Biochemist: Which surface does the binder cover? The target is a YceI-like lipid/polyisoprenoid-binding domain protein from Rhodobacterales, and the binder is a 64-residue minibinder.

Target: MIHRIALAFCLITTQATAAPEAYRLDTARSTVGFTYDFPIGDNRGTMPITAADMRIDLGNLSASRIDVTLNATGVRAGFPFAAEAMKGSELLDAARHPAITFRSTAITGTLQESRITGLLTVRGVTHPVTLTAGLYRQAETDPKDLSHLTILLTGTLNRHSFGASGYATLVGPEIGLRIVAQVER

Starting binder: MSLRERYLFRLVDAETAEEREEVKREFLRETGGRDPSMYSLLDYLSEKPPEERQEFKEWVESLQ

In silico complex, binder last:
Amino acid sequence: MIHRIALAFCLITTQATAAPEAYRLDTARSTVGFTYDFPIGDNRGTMPITAADMRIDLGNLSASRIDVTLNATGVRAGFPFAAEAMKGSELLDAARHPAITFRSTAITGTLQESRITGLLTVRGVTHPVTLTAGLYRQAETDPKDLSHLTILLTGTLNRHSFGASGYATLVGPEIGLRIVAQVER
Amino acid sequence: MSLRERYLFRLVDAETAEEREEVKREFLRETGGRDPSMYSLLDYLSEKPPEERQEFKEWVESLQ
């Protein structure tokens, strides 16, 4: 998986502008993936993206701002009944809280390894989370062409912090986050 | 096939509630109680309709 992504992307080595620019998220080519601790199977799922407002200053990441909305009702997971259980009142409670939102509050670090802190709201409960991100340009293009970027994000969260505490003996507390964002300007 | 997968398949293939309970007891004996998350899955599935258990088994087989 990781090696195929690396074949399509390159590091950003050129001087970028000093102003935030709007990048549009390609939802069809982007994936919000997660992992969970479950005793059998591949333990992966995905969450569809409803909307994103991404303003990225590649010359000064701290001036960037990211707002994302996910659709909890569209969650998918590998094992049977997982998606219905995840949408239920003991987990995501998607009938009452169909939107999962993230709003960045601080972005630091380098283009290859940045930290994005923001407020995540799940199940109507808001907590800060920090993601590690790398930003990459499209391979085999002009090094100054920053019109298409791939952003690879990882992190973890504790589902109990958001009240998503059901099935505690079957599913562990830690949720792994694995996000591939394809953005263009 | 892992120990967990063997017990999963035995649980799904059991035809009666008594057989499913015996599968769970054998799992506890063999693991010494040291795999509580898998025991919880066996217990969860034992309470589901047989078609749901079969669907779960088929999903696990598809990962091979």

Structural biologist: It covers a largely hydrophobic patch of target loops: F38 to D42, G78 to F81, and T169 with L170. Binder helices 1, 3 and 4 face it. Every structure and outcome here comes from computational prediction, without experimental confirmation.

Biochemist: Each mutant is compared with the best design so far, the parent sequence. What happens with binder substitutions L41->I, E55->H, F56->Y and L63->A?

Structural biologist: The mutant ranks far worse, with no reliable pose. In the parent, L41 on helix 3 touches target F38, P39, I40 and L170. On helix 4, E55 meets target P80 and F81, F56 meets F38, I40 and F79, and L63 meets G41 and D42. Altered branching or added polarity may disturb this hydrophobic fit.

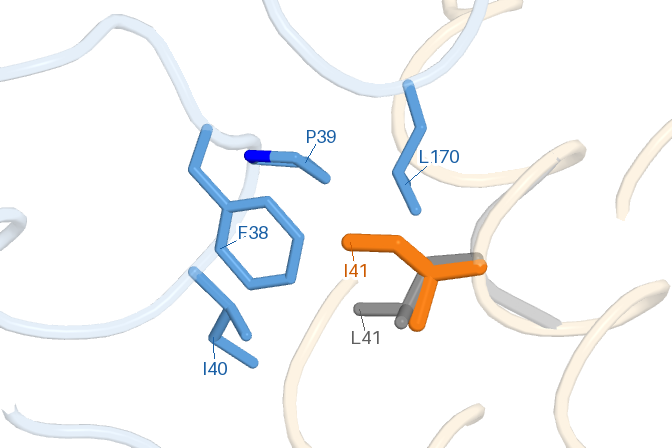
L41->I overlaid on the parent pose near target F38, P39, I40 and L170, with the old side chain gray, the new orange and target residues blue. In every panel, a dashed line is a polar contact in that particular model; the text follows the consensus of the predictions, so the two can differ.

Biochemist: And R4->I, E5->D, L41->A and E52->Q?

Structural biologist: They are predicted to be severely damaging, and placement becomes uncertain. On helix 1, R4 normally hydrogen-bonds to the target's P39 backbone and E5 rests against target I40; on helix 4, E52 lies against target F81. Isoleucine cannot donate that side-chain bond, and alanine lacks leucine's bulk.

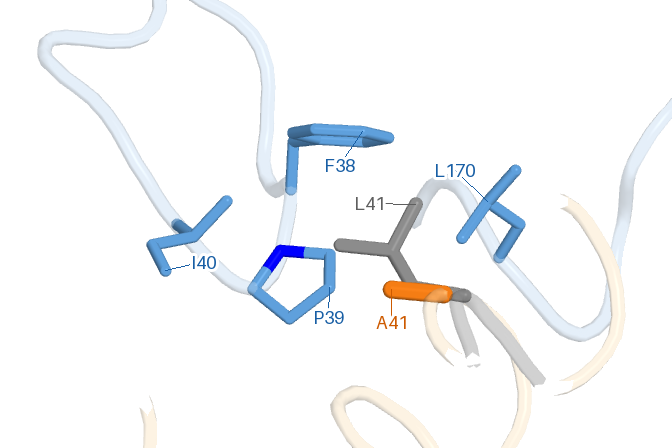
L41->A overlaid on the parent pose near target F38, P39, I40 and L170.

Biochemist: How about R4->H, E55->D and V60->T?

Structural biologist: This scores far below the parent, without a dependable pose. Histidine and aspartate may be too short to reach target P39 and P80/F81, respectively. Threonine adds a hydroxyl where V60, on helix 4, touches the nonpolar target I40.

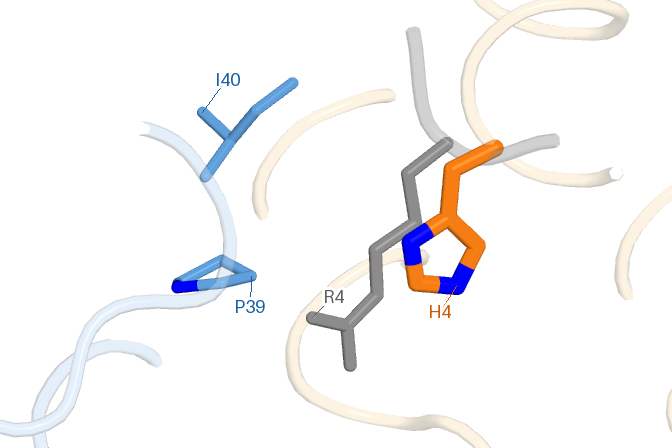
R4->H overlaid on the parent pose near target P39 and I40.

Biochemist: What do L41->S and E52->K do?

Structural biologist: The pair ranks much worse, and no convincing complex forms. Small, polar serine seems a poor replacement for leucine against target F38 and L170, though the charge reversal beside target F81 could contribute.

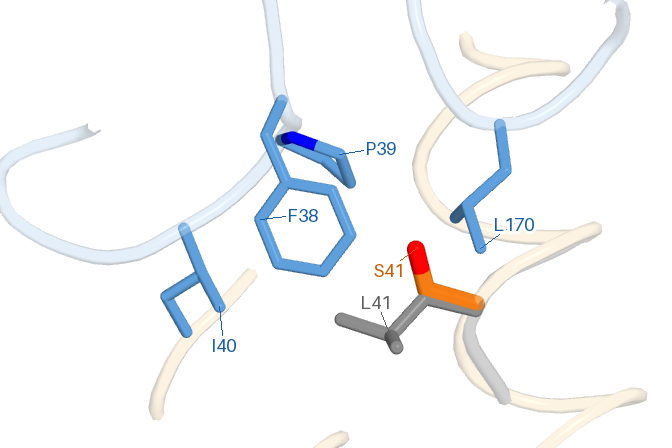
L41->S overlaid on the parent pose near target F38, P39, I40 and L170.

Biochemist: What about F9->V in helix 1 and Q64->H at the C-terminus?

Structural biologist: They are predicted to be advantageous and enter the parent sequence. Neither position steadily touches the target, before or after, so any effect is probably indirect. Binder M38, Y44 and W59 gain target I40, L170 and F38, respectively, while binder L41 and F56 lose I40, and S37 recedes from P39.

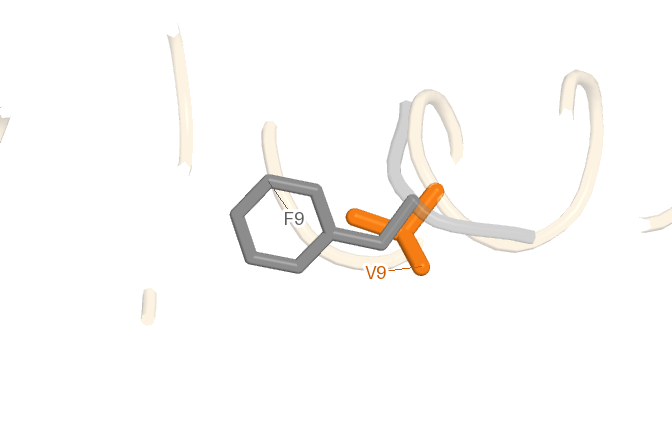
F9->V, with no target residue close enough to be drawn.

Biochemist: How do M38->W and Y44->F, on helix 3, fare with E52->D?

Structural biologist: They score far below the parent. W38 keeps methionine's contacts with target P39 and I40, and F44 adds target Y167 to L170, but the shorter D52 loses F81. Binder R4 also loses P39, hydrogen bond included, and E5 loses I40. The bulky tryptophan may be displacing helix 1.

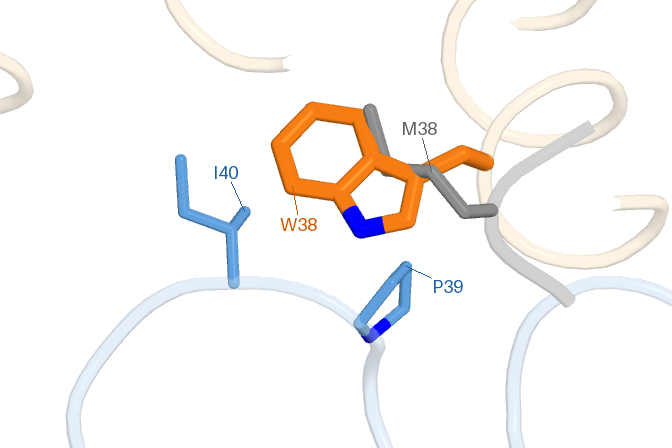
M38->W beside target P39 and I40.

Biochemist: And M38->Q with E55->D?

Structural biologist: The prediction is strongly damaging, with no settled pose. Glutamine brings polarity to target P39 and I40, and aspartate shortens the reach toward P80 and F81. This mutant cannot separate the two effects.

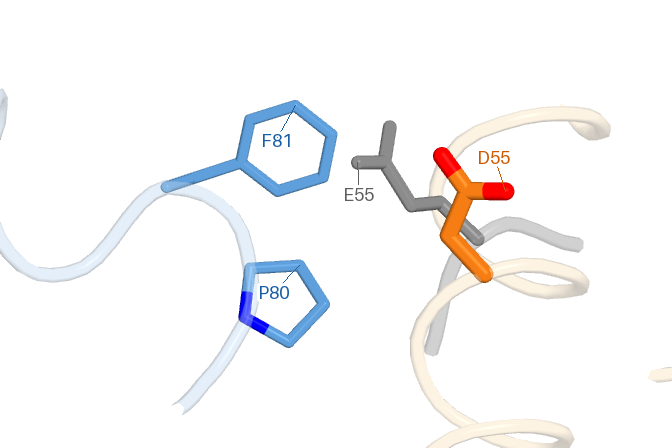
E55->D near target P80 and F81.

Biochemist: What comes of L8->V in helix 1, with S37->A and S40->A in helix 3?

Structural biologist: The mutant ranks better and becomes the parent sequence. A40 contacts target T169 and L170, whereas serine in the preceding parent contacts only T169. A37 grazes P39 and T169 as serine does, and now L170 too. Alanine favors helices and plausibly suits this nonpolar surface. The gain comes despite V8 only brushing target I40, and binder Y44 and W59 losing L170 and F38.

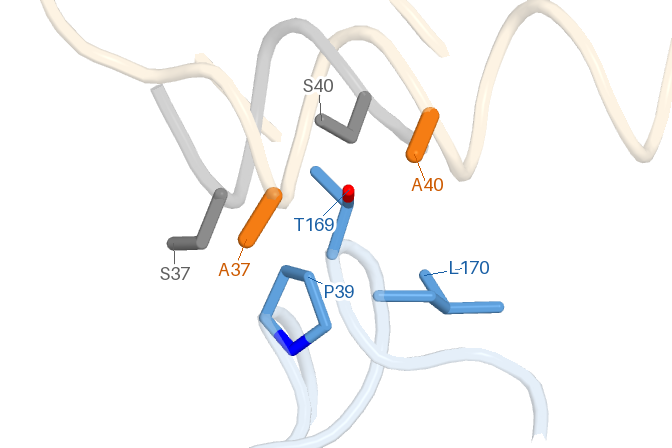
S40->A and S37->A beside target P39, T169 and L170.

Biochemist: What about R4->I, E5->V, E52->D and V60->M?

Structural biologist: Together they rank far worse. I4 keeps target I40 but loses P39 and its backbone hydrogen bond; V5 loses I40, and binder M38 loses both. D52 retains target F81, and M60 sits more firmly on I40. Added hydrophobic contact apparently fails to compensate for the losses around P39.

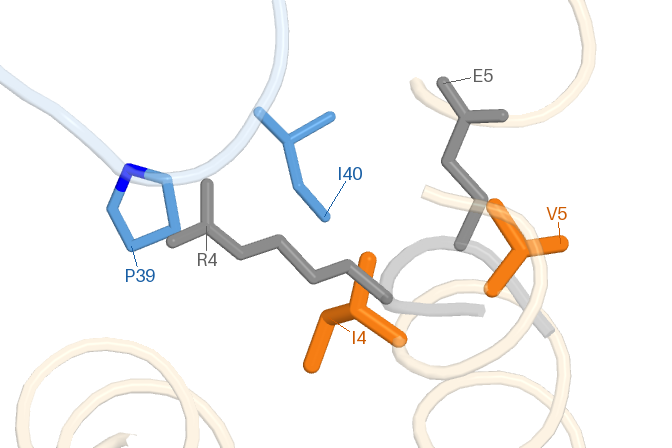
R4->I and E5->V near target P39 and I40.

Biochemist: And E5->D, A37->D and L41->K?

Structural biologist: These are predicted to be highly damaging, leaving the pose unresolved. Charges replace nonpolar side chains facing target F38 and L170, where shedding water would probably be costly. Aspartate at binder position 5 may also fall short of target I40.

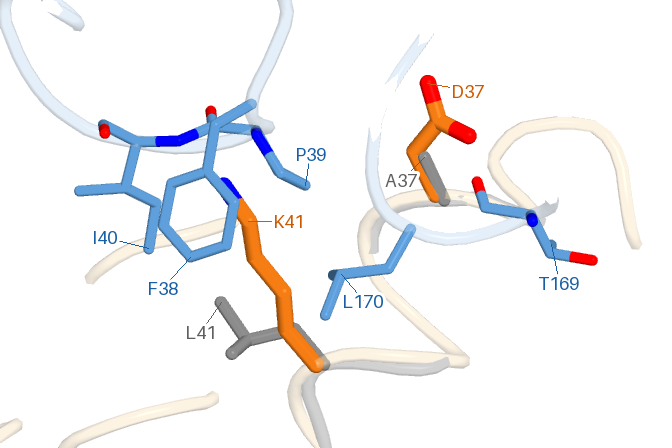
L41->K and A37->D overlaid on the parent pose near target F38, P39, I40, T169 and L170.

Biochemist: How about A37->I, L41->Q, Y44->F and E55->K?

Structural biologist: That scores far below the parent and gives no trustworthy placement. Glutamine puts an amide against target F38 and L170, and isoleucine may crowd alanine's spot. What becomes of binder Y44's contact with target Y167, or E55's with P80, is unknown.

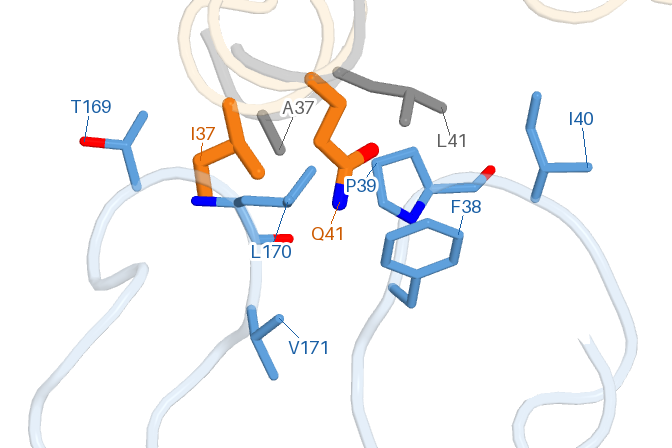
L41->Q and A37->I overlaid on the parent pose near target F38, P39, I40 and T169 to V171.

Biochemist: What happens with P36->I, M38->W and A40->K, all on helix 3?

Structural biologist: The mutant ranks much worse. I36 loses proline's light touch on target T169, and K40 loses both T169 and L170, suggesting that a long, charged side chain fits poorly there. W38 keeps target P39 and I40, but again coincides with R4 losing its hydrogen bond. Binder W59 also stops packing against target G78.

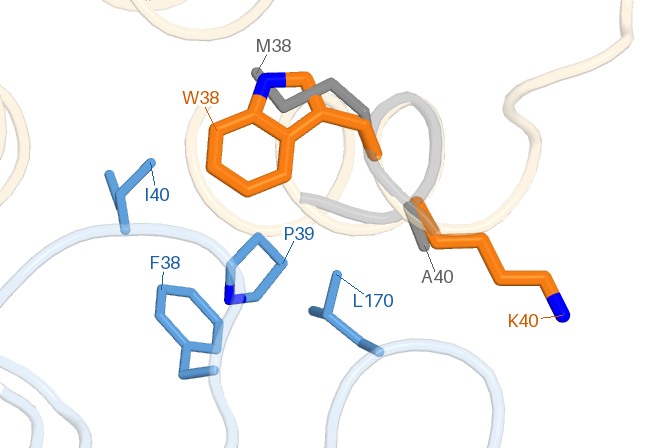
M38->W and A40->K, with the parent overlaid on the new pose, near target F38, P39, I40 and L170.

Biochemist: And E5->V, A37->H, E52->G and L63->H?

Structural biologist: They score far below the parent. H37 does gain hydrogen bonds to the backbones of target D37 and L170. However, V5 and G52 only skim target I40 and F81, and H63 loses leucine's faint contact with I40 and G41. Those losses, or glycine destabilizing helix 4, may outweigh the new bonds.

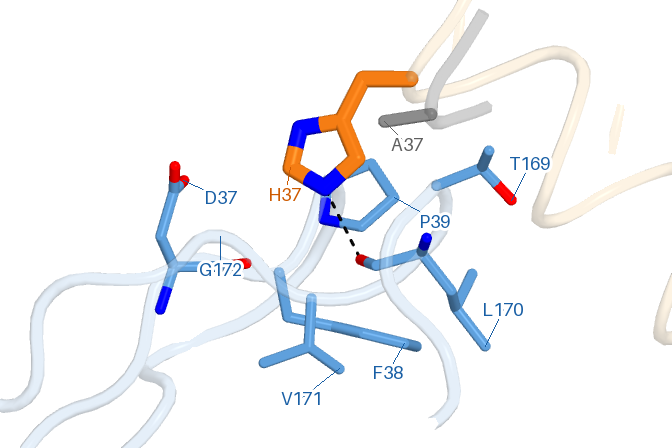
A37->H among target D37, F38, P39 and T169 to G172.

Biochemist: What about E5->R with L41->Q?

Structural biologist: The pair is predicted to be very damaging, with no credible pose. Losing leucine against target F38 and L170 is a plausible cause, consistent with the earlier replacements, although the charge beside target I40 also reverses.

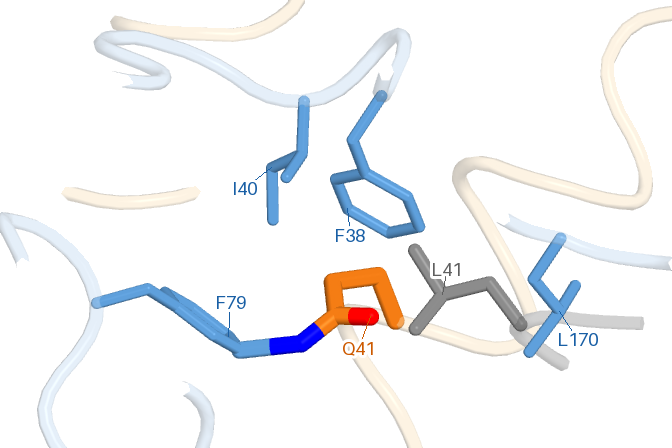
L41->Q near target F38, I40, F79 and L170.

Biochemist: How do M38->Q, Y44->L, Q54->R and F56->W fare?

Structural biologist: They rank better and are carried into the parent sequence. W56 keeps phenylalanine's contacts with target F38, F79 and P80 and adds F81, so its larger ring may fill this aromatic patch better. Binder A37 settles against target L170, while E55 loses P80. Q38 only brushes target P39 and I40, L44 trades Y167 for a light touch on L170, and position 54 on helix 4 still makes no steady contact. Glutamine at 38 is evidently acceptable here, which casts suspicion on E55->D in their earlier pairing.

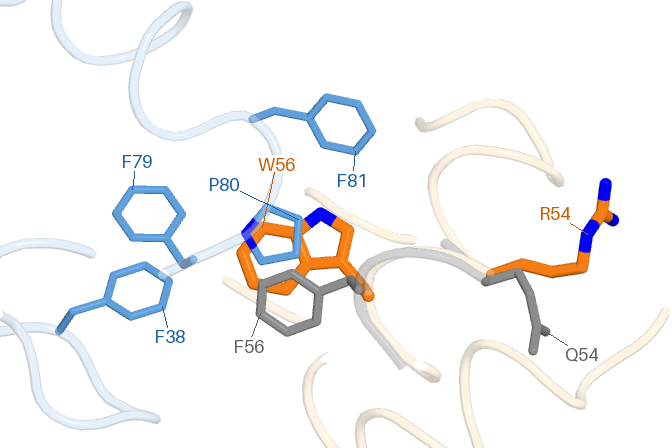
F56->W and Q54->R, with target F38, F79, P80 and F81.

Biochemist: And L44->V, E52->R and E55->A?

Structural biologist: These are predicted to be tolerated, ranking about level, so the parent stays. R52 and A55 both keep target F81, and R52 adds a salt bridge to target E84. V44 loses the slight L170 contact, and binder W56 loses F81. Gains and losses may cancel, but neither glutamate appears essential.

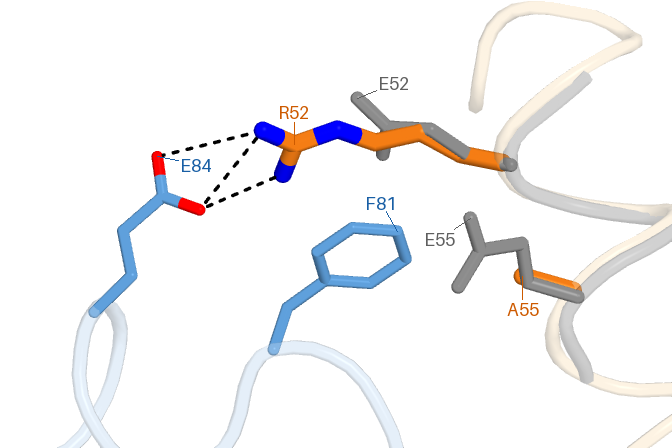
E52->R and E55->A beside target F81 and E84.

Biochemist: What about E5->F, L44->A and E52->Q?

Structural biologist: This ranks far worse, and the pose becomes unreliable. Phenylalanine may crowd target I40, alanine may fall short of L170, and glutamine removes a charge beside F81. The parent's contacts do not identify the cause.

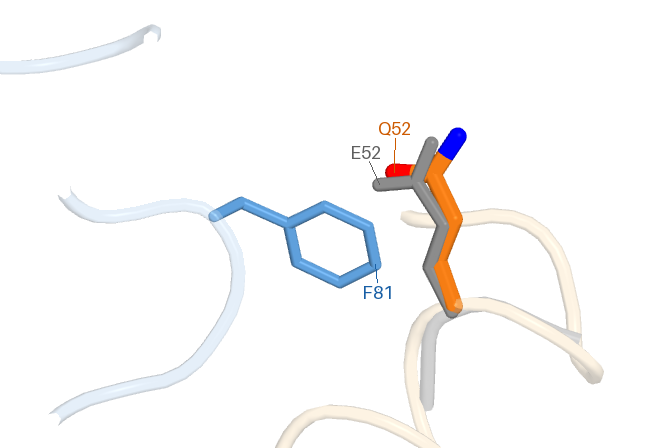
E52->Q overlaid on the parent pose near target F81.

Biochemist: Which design comes out best overall?

Structural biologist: The one combining L8->V, F9->V, S37->A, M38->Q, S40->A, Y44->L, Q54->R, F56->W and Q64->H. It ranks far better than the start, with a confidently predicted interface.

Final binder: MSLRERYVVRLVDAETAEEREEVKREFLRETGGRDPAQYALLDLLSEKPPEERREWKEWVESLH

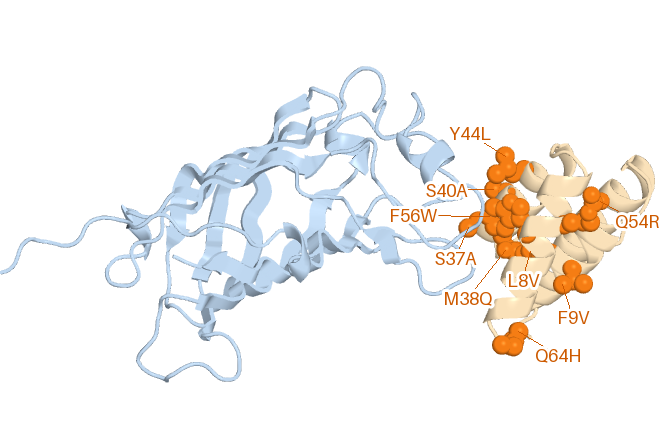
The final complex, with the target pale blue, the binder pale orange and side chains that differ from the start as orange spheres.

Biochemist: So what does this target want from a binder?

Structural biologist: The predictions favor hydrophobic packing, supported by hydrogen bonds to the target's loop backbones. On helix 4, they favor large aromatics: W56 against target F38 and F79 to F81, and W59 across I40, G41 and G78 to P80, bonded to the G78 backbone. On helix 3, they favor leucine at 41 against target F38 and L170, with small alanines at 37 and 40 near L170. On helix 1, they favor R4 bonding to the target's P39 backbone and E5 resting on I40. Binder positions 52 and 55 border target F81 and allow some variation.

They disfavor replacing binder L41, R4 or E5, as well as tryptophan at 38, bulk or charge at 37 and 40, and aspartate at 52 or 55. Every mutant combines substitutions, so these preferences are inferred from patterns and none is isolated.